User: The target is a 4a-hydroxytetrahydrobiopterin dehydratase from Bacillaceae, possibly a single domain of it, and the binder is a nanobody.

Target: MILTKEEVEANIQDSQGWELSGEKWITKTYHLPTFPKAIQFVNSVADLAELRDHHPHITIDHKNVTIALSTLDEGGLTQKDFESAHAYDETSKKFM

Starting nanobody: QVQLVESGGGLAQAGGSLRLSCAASGRTDSSSINAWFRQPPGKEREFVAAGNFRGGRTYYADSVKGRFTISRDNAKNTVYLQMNSLKPEDTAVYYCAAGRYFISFSAEGYDYWGQGTQVTVSS

Modelled complex:
């Protein structure tokens, strides 16, 4: 279910480092200590995306990984995007 | 896997106070979002308050801002709704709800619910 503007604002405020990009995306860039750690993080994100049946856009620039989330088949941001953002934040701690 | 039990409802006079409690049990370590909803007589269930109790913020419906406070005692796994300056319009069945990591102002955003407790405010 598409989130209201108020719900998006509330959950962005509680999601450190995540930013709204346009109306339909949230994004965060993770700064890993090395390129191998960045790849390990991306592999962990991939596992979580499969488990949750919800997949992000991922950009890898050396040791910096940018994750973007949206629920495009519903036309915007949903609960799944913020739940995925939290899961990615938690797993990122393993690679820092 | 979370069980919620409300208490503290009852009769109050306009201008008075009540404190509702919501005791949580089960796998509560993965549930950091708590909310209160209410259903006034003849109306749909409506959002009252929500909080992210893993260092986040609290949010209130405009109709209760400044009068109601949501809080959580993590040691007791108990969520409270302190209701001050009560009005007859606050008369409703109050429900506590729990979610994992997402603040929602819609009942559909929560997986776990209590059975509800009646609050009646007379003039």
């Amino acid at each position: 279910m598409i989130l209201t503007k108020e719900e998006v604002e509330a959950n962005i405020q509680d999601s450190q480092g995540w930013e709204l990009s346009g109306e339909k995306w949230i994004t965060k860039t993770y700064h890993l200590p090395t390129f191998p750690k960045a790849i390990q993080f991306v592999n962990s994100v991939a596992d979580l995306a499969e488990l949750r049946d919800h997949h992000p856009h991922i950009t890898i620039d050396h040791k910096n990984v940018t994750i973007a989330l949206s629920t495009l088949d519903e036309g915007g941001l949903t609960q799944k995007d913020f739940e995925s953002a939290h899961a990615y934040d938690e797993t990122s701690k393993k690679f820092m | 896997q979370v069980q919620l039990v409300e208490s503290g409802g009852g009769l109050a006079q306009a201008g008075g106070s009540l404190r509702l409690s919501c005791a949580a049990s089960g796998r509560t370590d993965s549930s950091s979002i708590n909310a209160w909803f209410r259903q006034p007589p003849g109306k749909e269930r409506e959002f009252v308050a929500a909080g992210n109790f893993r260092g986040g913020r609290t949010y209130y419906a405009d109709s209760v801002k400044g009068r109601f406070t949501i809080s959580r005692d993590n040691a007791k796994n108990t969520v409270y709704l302190q209701m001050n300056s009560l009005k007859p319009e606050d008369t409703a069945v109050y429900y506590c709800a729990a979610g994992r990591y997402f603040i929602s102002f819609s009942a559909e955003g929560y997986d776990y619910w209590g059975q509800g407790t009646q609050v009646t405010v007379s003039s």

Where is the site?

Reply: It spans the target's helical residues E6, E7, A10, N11, Q13, D14, Q79, F82 and H86, plus loop residue L3. Numbering is sequential along each chain, with no antibody scheme. All structures and binding outcomes here are computed, and none is measured.

User: The starting nanobody, our first reference, has no reliable pose. What do S30→I in CDR1, F53→W and G55→I in CDR2, and S104→R in CDR3 do?

Reply: Together they are superior by the score and become the reference. I55 rests against target D14, while R104 lies against target L3 and forms a salt bridge with E7. I30 and W53 make no lasting contact. Charge pairing plausibly helps, though no substitution is isolated.

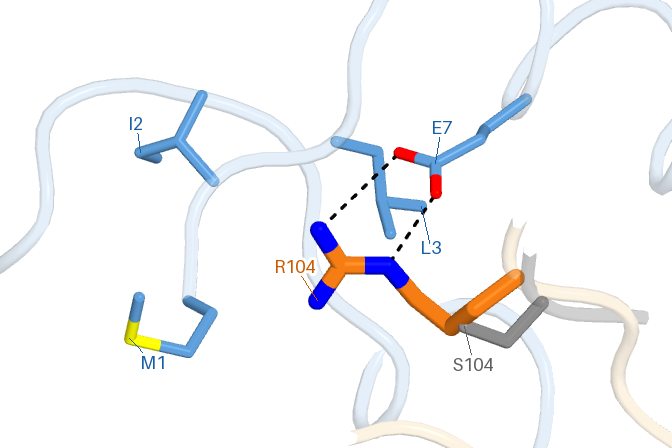
S104→R near target L3 and E7, with the old side chain gray, the new one orange and target residues blue. These views use one predicted model apiece and draw its polar contacts as dashes; the discussion ignores those that don't recur across predictions.

User: In CDR3, Y101 touches target H86, and R100 has no stable contact. What about R100→G with Y101→R?

Reply: The pair underperforms in silico, and its placement is uncertain. Glycine may loosen the loop.

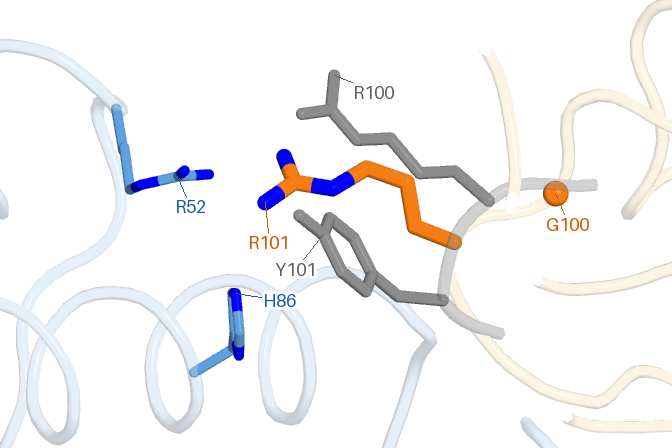
R100→G and Y101→R near target R52 and H86.

User: And Y101→R with D29→S, at a CDR1 position without steady contact?

Reply: This is inferior by the score, with no dependable pose to explain why.

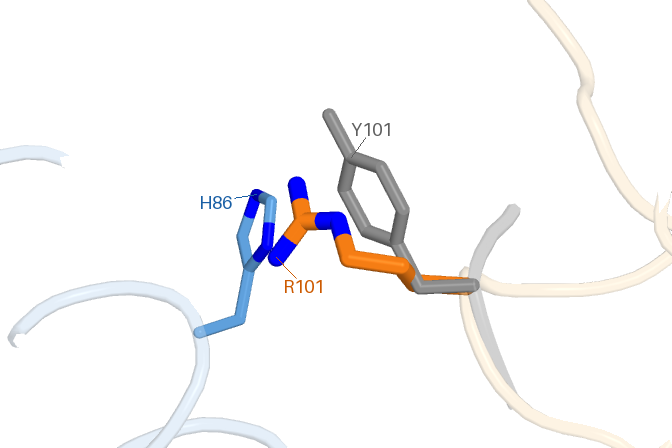
Y101→R beside target H86.

User: Neighboring F102 leans on target Q79. How about Y101→Q with F102→E?

Reply: The variant is predicted to bind more weakly and lacks a clear pose. Losing two rings while adding negative charge near an acidic site may be responsible.

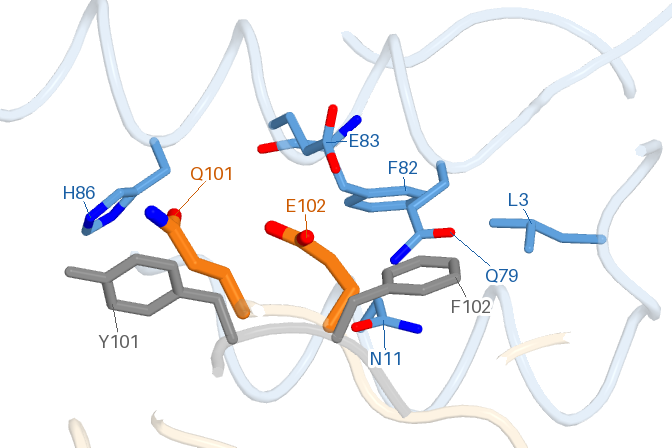
F102→E and Y101→Q near target Q79, F82 and H86.

User: I55 touches target D14, while CDR3's F105 covers E6 and E7 and hydrogen-bonds to E7 through its backbone. What of I55→R with F105→K?

Reply: They underperform badly in silico, leaving no reliable pose. Positive charge apparently cannot replace this nonpolar packing, even beside acidic residues.

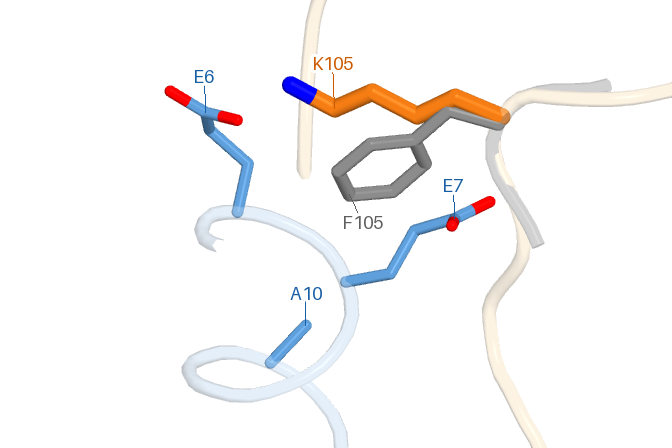
F105→K overlaid on the reference pose, near target E6, E7 and A10.

User: Suppose I55→T, Y101→R and F105→G alter those same contacts, alongside S31→V, which has no steady partner in the target?

Reply: Predicted binding is much weaker, and the pose is unresolved. Stripping the ring from 105 is one possible cause among several.

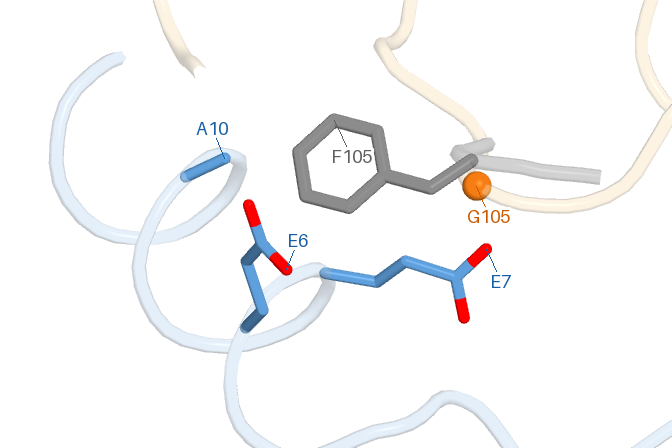
F105→G near target E6, E7 and A10.

User: In CDR2, N52 hydrogen-bonds to target D14, R57 grazes Q13, and Y59 touches A10 and bonds to its backbone. CDR3's S106 brushes E7. What about N52→D, R57→K, Y59→H and S106→N?

Reply: The set is far inferior by the score, with no trustworthy placement. Aspartate at 52 could repel target D14.

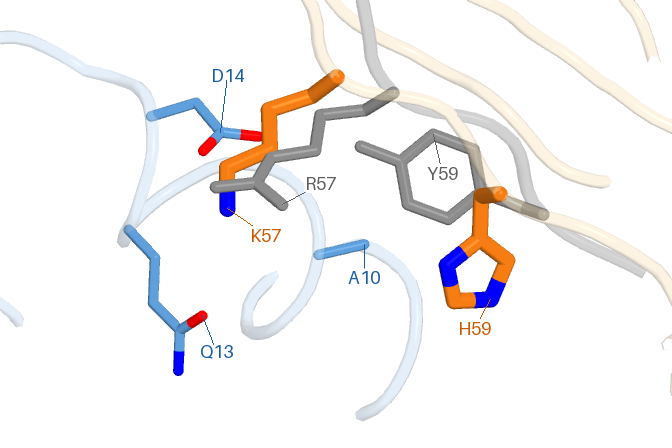
Y59→H and R57→K near target A10, Q13 and D14.

User: CDR3's G99 has no lasting contact, and Y101 still meets target H86. What does G99→A with Y101→R give?

Reply: It is predicted to bind much more tightly and becomes the reference. R101 forms a salt bridge with target D14, hydrogen-bonds to that residue's backbone, and both touches and bonds to H86. Y59 loses its bond to A10. Since R101 appears in earlier weaker variants, context seems to matter: A99 makes no steady contact but may stiffen the loop.

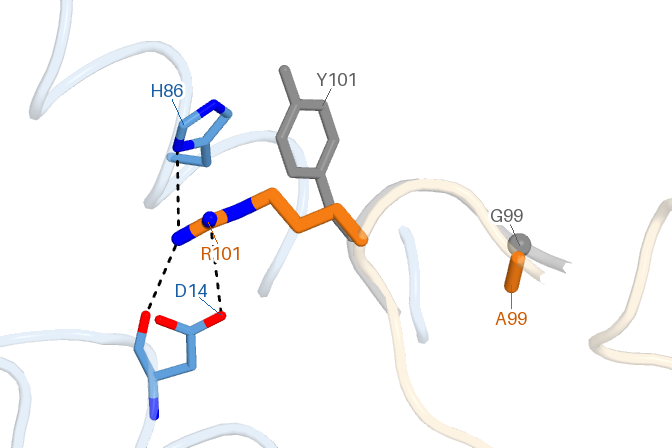
Y101→R and G99→A near target D14 and H86.

User: Y59 now touches target A10 and hydrogen-bonds to Q13, and S106 skims E7. What happens with Y59→F and S106→I?

Reply: They are about level by the score, so the reference stays. F59 keeps the A10 contact, and I106 hardly reaches E7. The tyrosine hydroxyl looks dispensable.

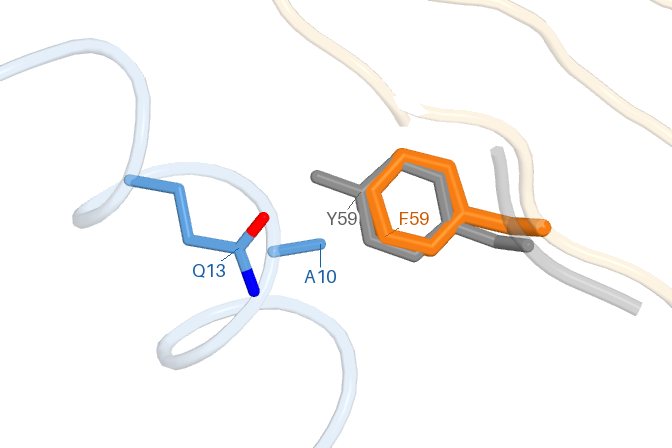
Y59→F near target A10 and Q13.

User: R57 grazes target Q13, and R104 touches L3 and pairs with E7. How do R57→Y and R104→H fare?

Reply: They underperform heavily in silico. Y57 settles against Q13, and H104 bonds to target Q79 instead. The E7 salt bridge disappears, as do R101's bonds to D14, which probably outweighs the new contacts.

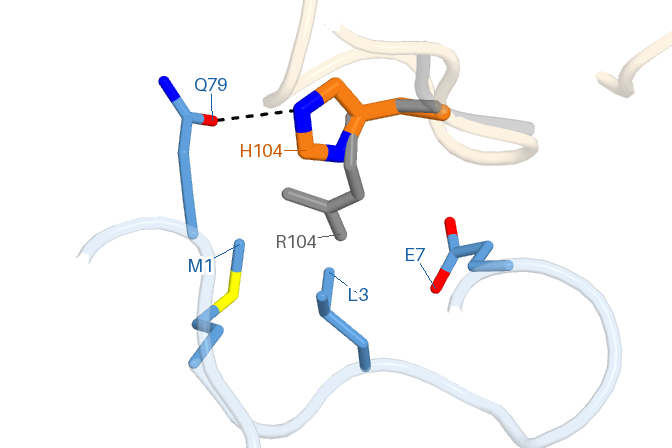
R104→H near target L3, E7 and Q79.

User: What about Y59→F, beside target A10 and Q13, with R101→S, where arginine holds D14 and H86?

Reply: Predicted binding is far weaker. F59 stays on A10 and R57 gains a bond to Q13, but S101 scarcely reaches D14. Because Y59→F is tolerated in an earlier step, losing arginine is the likely cause.

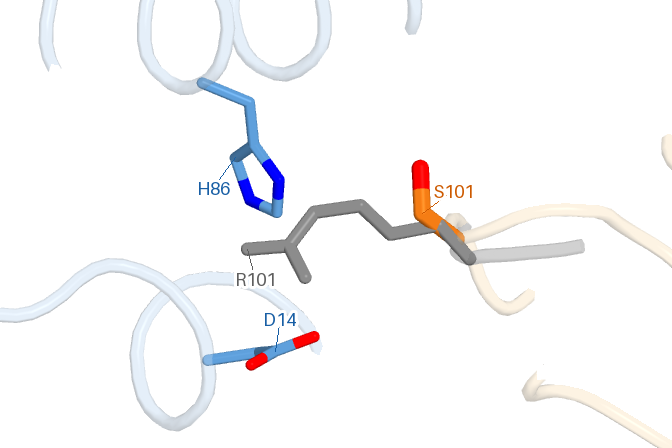
R101→S near target D14 and H86.

User: And R104→Y with S106→N, both currently touching target E7?

Reply: The result is markedly inferior by the score. Y104 touches target L3 and bonds to Q79, N106 meets M1, and F102 leaves Q79. As with histidine, a ring seems a poor exchange for the E7 salt bridge.

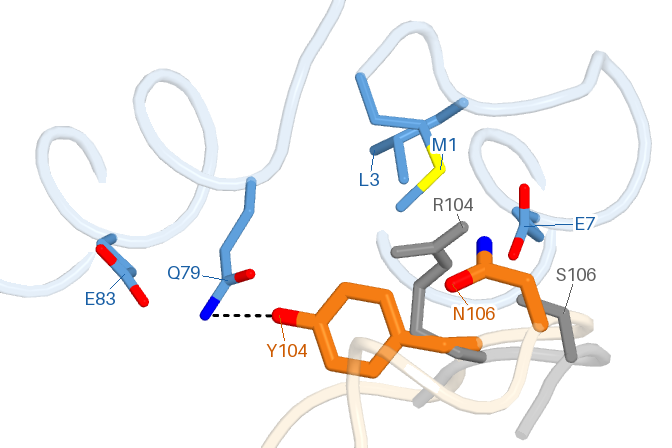
R104→Y and S106→N near target M1, L3, E7 and Q79.

User: Neither S31 nor N34 in CDR1 steadily touches the target. What do S31→V and N34→T do?

Reply: They outperform the reference in silico and are carried forward. Neither new residue makes a lasting contact, so the interface doesn't explain the gain. An effect on loop shape is possible.

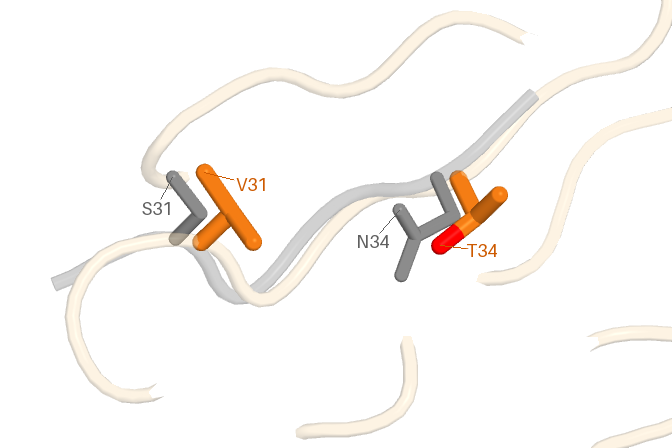
S31→V and N34→T, with no target residue close enough to draw.

User: I55 now rests on target Q13 and D14. CDR3's I103 touches A10, and its backbone bonds to N11. What about I55→H with I103→Q?

Reply: They are predicted to bind far more weakly. H55 keeps only Q13, and Q103 retains the backbone bond but trades A10 for Q79. R57 and F102 find new contacts, yet F102 loses L3 and Q79, and R101 loses its salt bridge. Polar replacements may unsettle the fit.

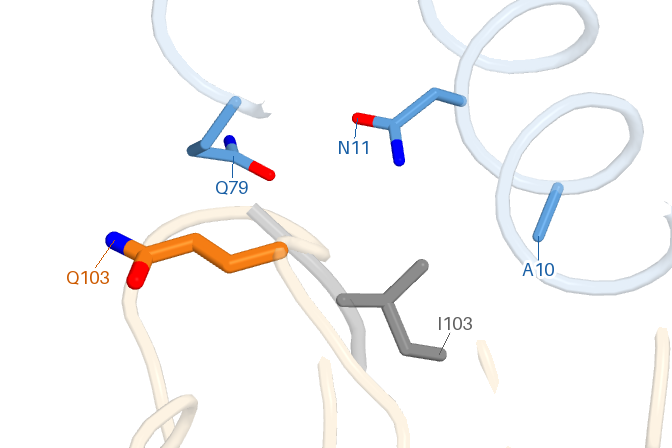
I103→Q near target A10, N11 and Q79.

User: CDR2's R54 pairs with target D14, next to I55. F102 contacts L3, N11, Q79 and F82, and F105 covers E6 and E7. How do R54→Y, I55→R, F102→V and F105→I fare?

Reply: They are greatly inferior by the score. Y54 reaches target H86 and E90, and R55 and R57 engage D14, but R101 loses it. I105 preserves the old contacts, while V102 gains E83 and gives up L3 and N11. Reduced packing and the rearrangement around D14 may both contribute.

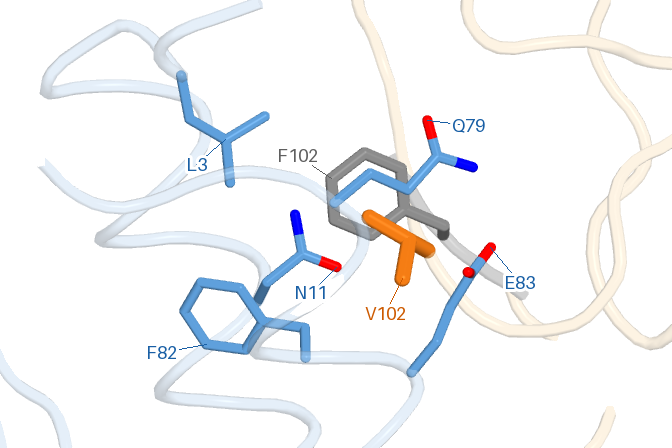
F102→V near target L3, N11, Q79, F82 and E83.

User: What of I30→S, which has no steady contact, with I55→T, beside target Q13 and D14?

Reply: The pair underperforms in silico. S30 stays uninvolved, and T55 keeps D14 but leaves Q13 to R57. The smaller side chain may cover too little, though position 30 could matter indirectly.

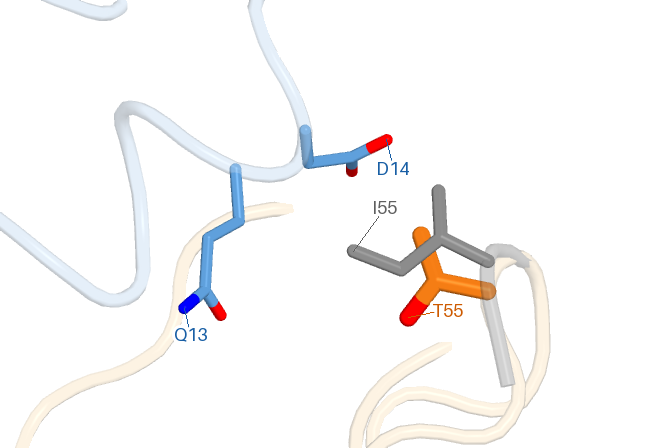
I55→T near target Q13 and D14.

User: And I55→R with I103→W, replacing the isoleucines against target Q13, D14 and A10?

Reply: Predicted binding is much weaker, and no convincing pose emerges. The larger side chains may crowd the helix.

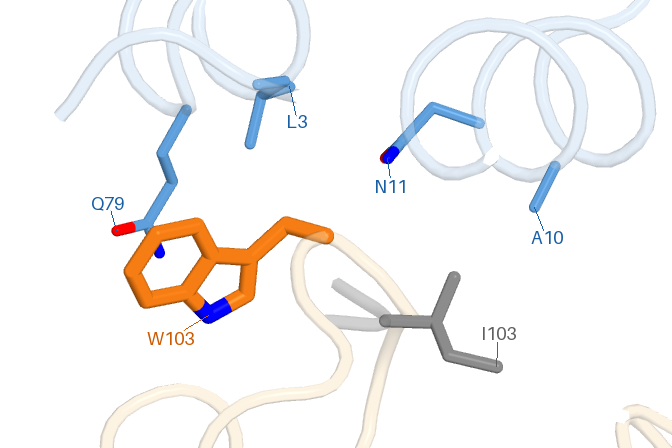
I103→W near target L3, A10, N11 and Q79.

User: Y59 meets target A10 and Q13, and F102 spans L3, N11, Q79 and F82. What about Y59→R with F102→P?

Reply: They underperform sharply in silico. R59 bonds to A10 and Q13, and both it and R57 pair with D14. However, R54 loses its salt bridge, R101 loses its bond to D14's backbone, and P102 touches only Q79. Extra polar bonds apparently cannot make up for these losses.

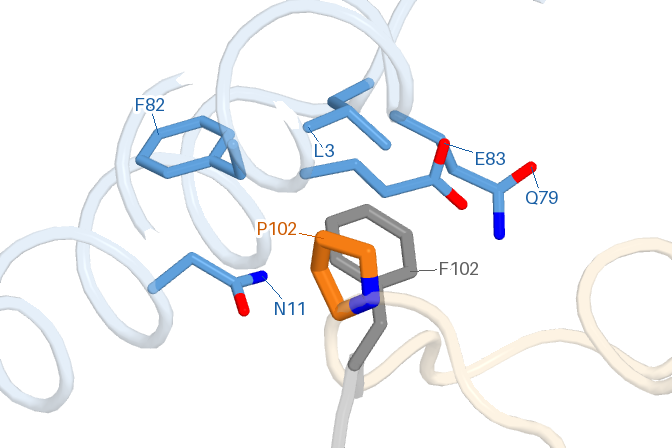
F102→P near target L3, N11, Q79, F82 and E83.

User: Which design comes out best?

Reply: The one carrying S30→I, S31→V, N34→T, F53→W, G55→I, G99→A, Y101→R and S104→R. It has a confident modelled interface and is predicted to bind far more tightly than the start.

Final nanobody: QVQLVESGGGLAQAGGSLRLSCAASGRTDIVSITAWFRQPPGKEREFVAAGNWRIGRTYYADSVKGRFTISRDNAKNTVYLQMNSLKPEDTAVYYCAAARRFIRFSAEGYDYWGQGTQVTVSS

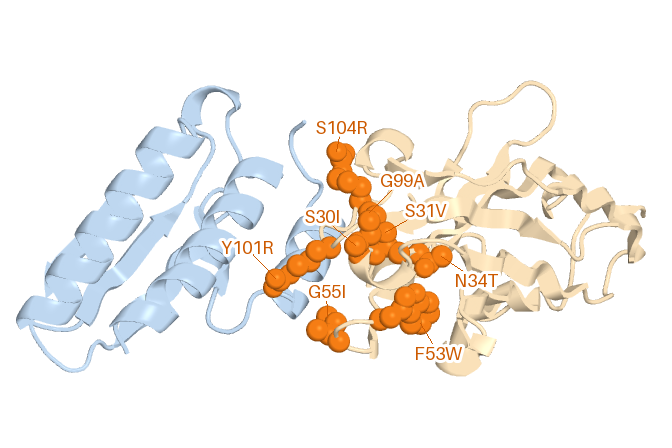
The final complex, with the target pale blue, the binder pale orange and side chains that differ from the start as orange spheres.

User: What does this target want from a binder?

Reply: The predictions favor a CDR3 that combines long positive side chains with nonpolar packing. Arginine at 101, alongside A99, engages target D14 and H86, and arginine at 104 pairs with E7. F102 spans target L3, N11, Q79 and F82, I103 fits against A10, and F105 covers E6 and E7. The backbones of 103 and 105 add hydrogen bonds.

In CDR2, the favored arrangement has N52 and R54 bonding to target D14, isoleucine at 55 against Q13 and D14, and an aromatic ring at 59 on A10.

The predictions disfavor replacing R101 or R104, shrinking F102, or putting polar or charged residues at 55, 103 or 105, although these inferences come from combined substitutions. Despite the site's acidity, positive charge appears useful only where it preserves the surrounding packing and existing salt bridges.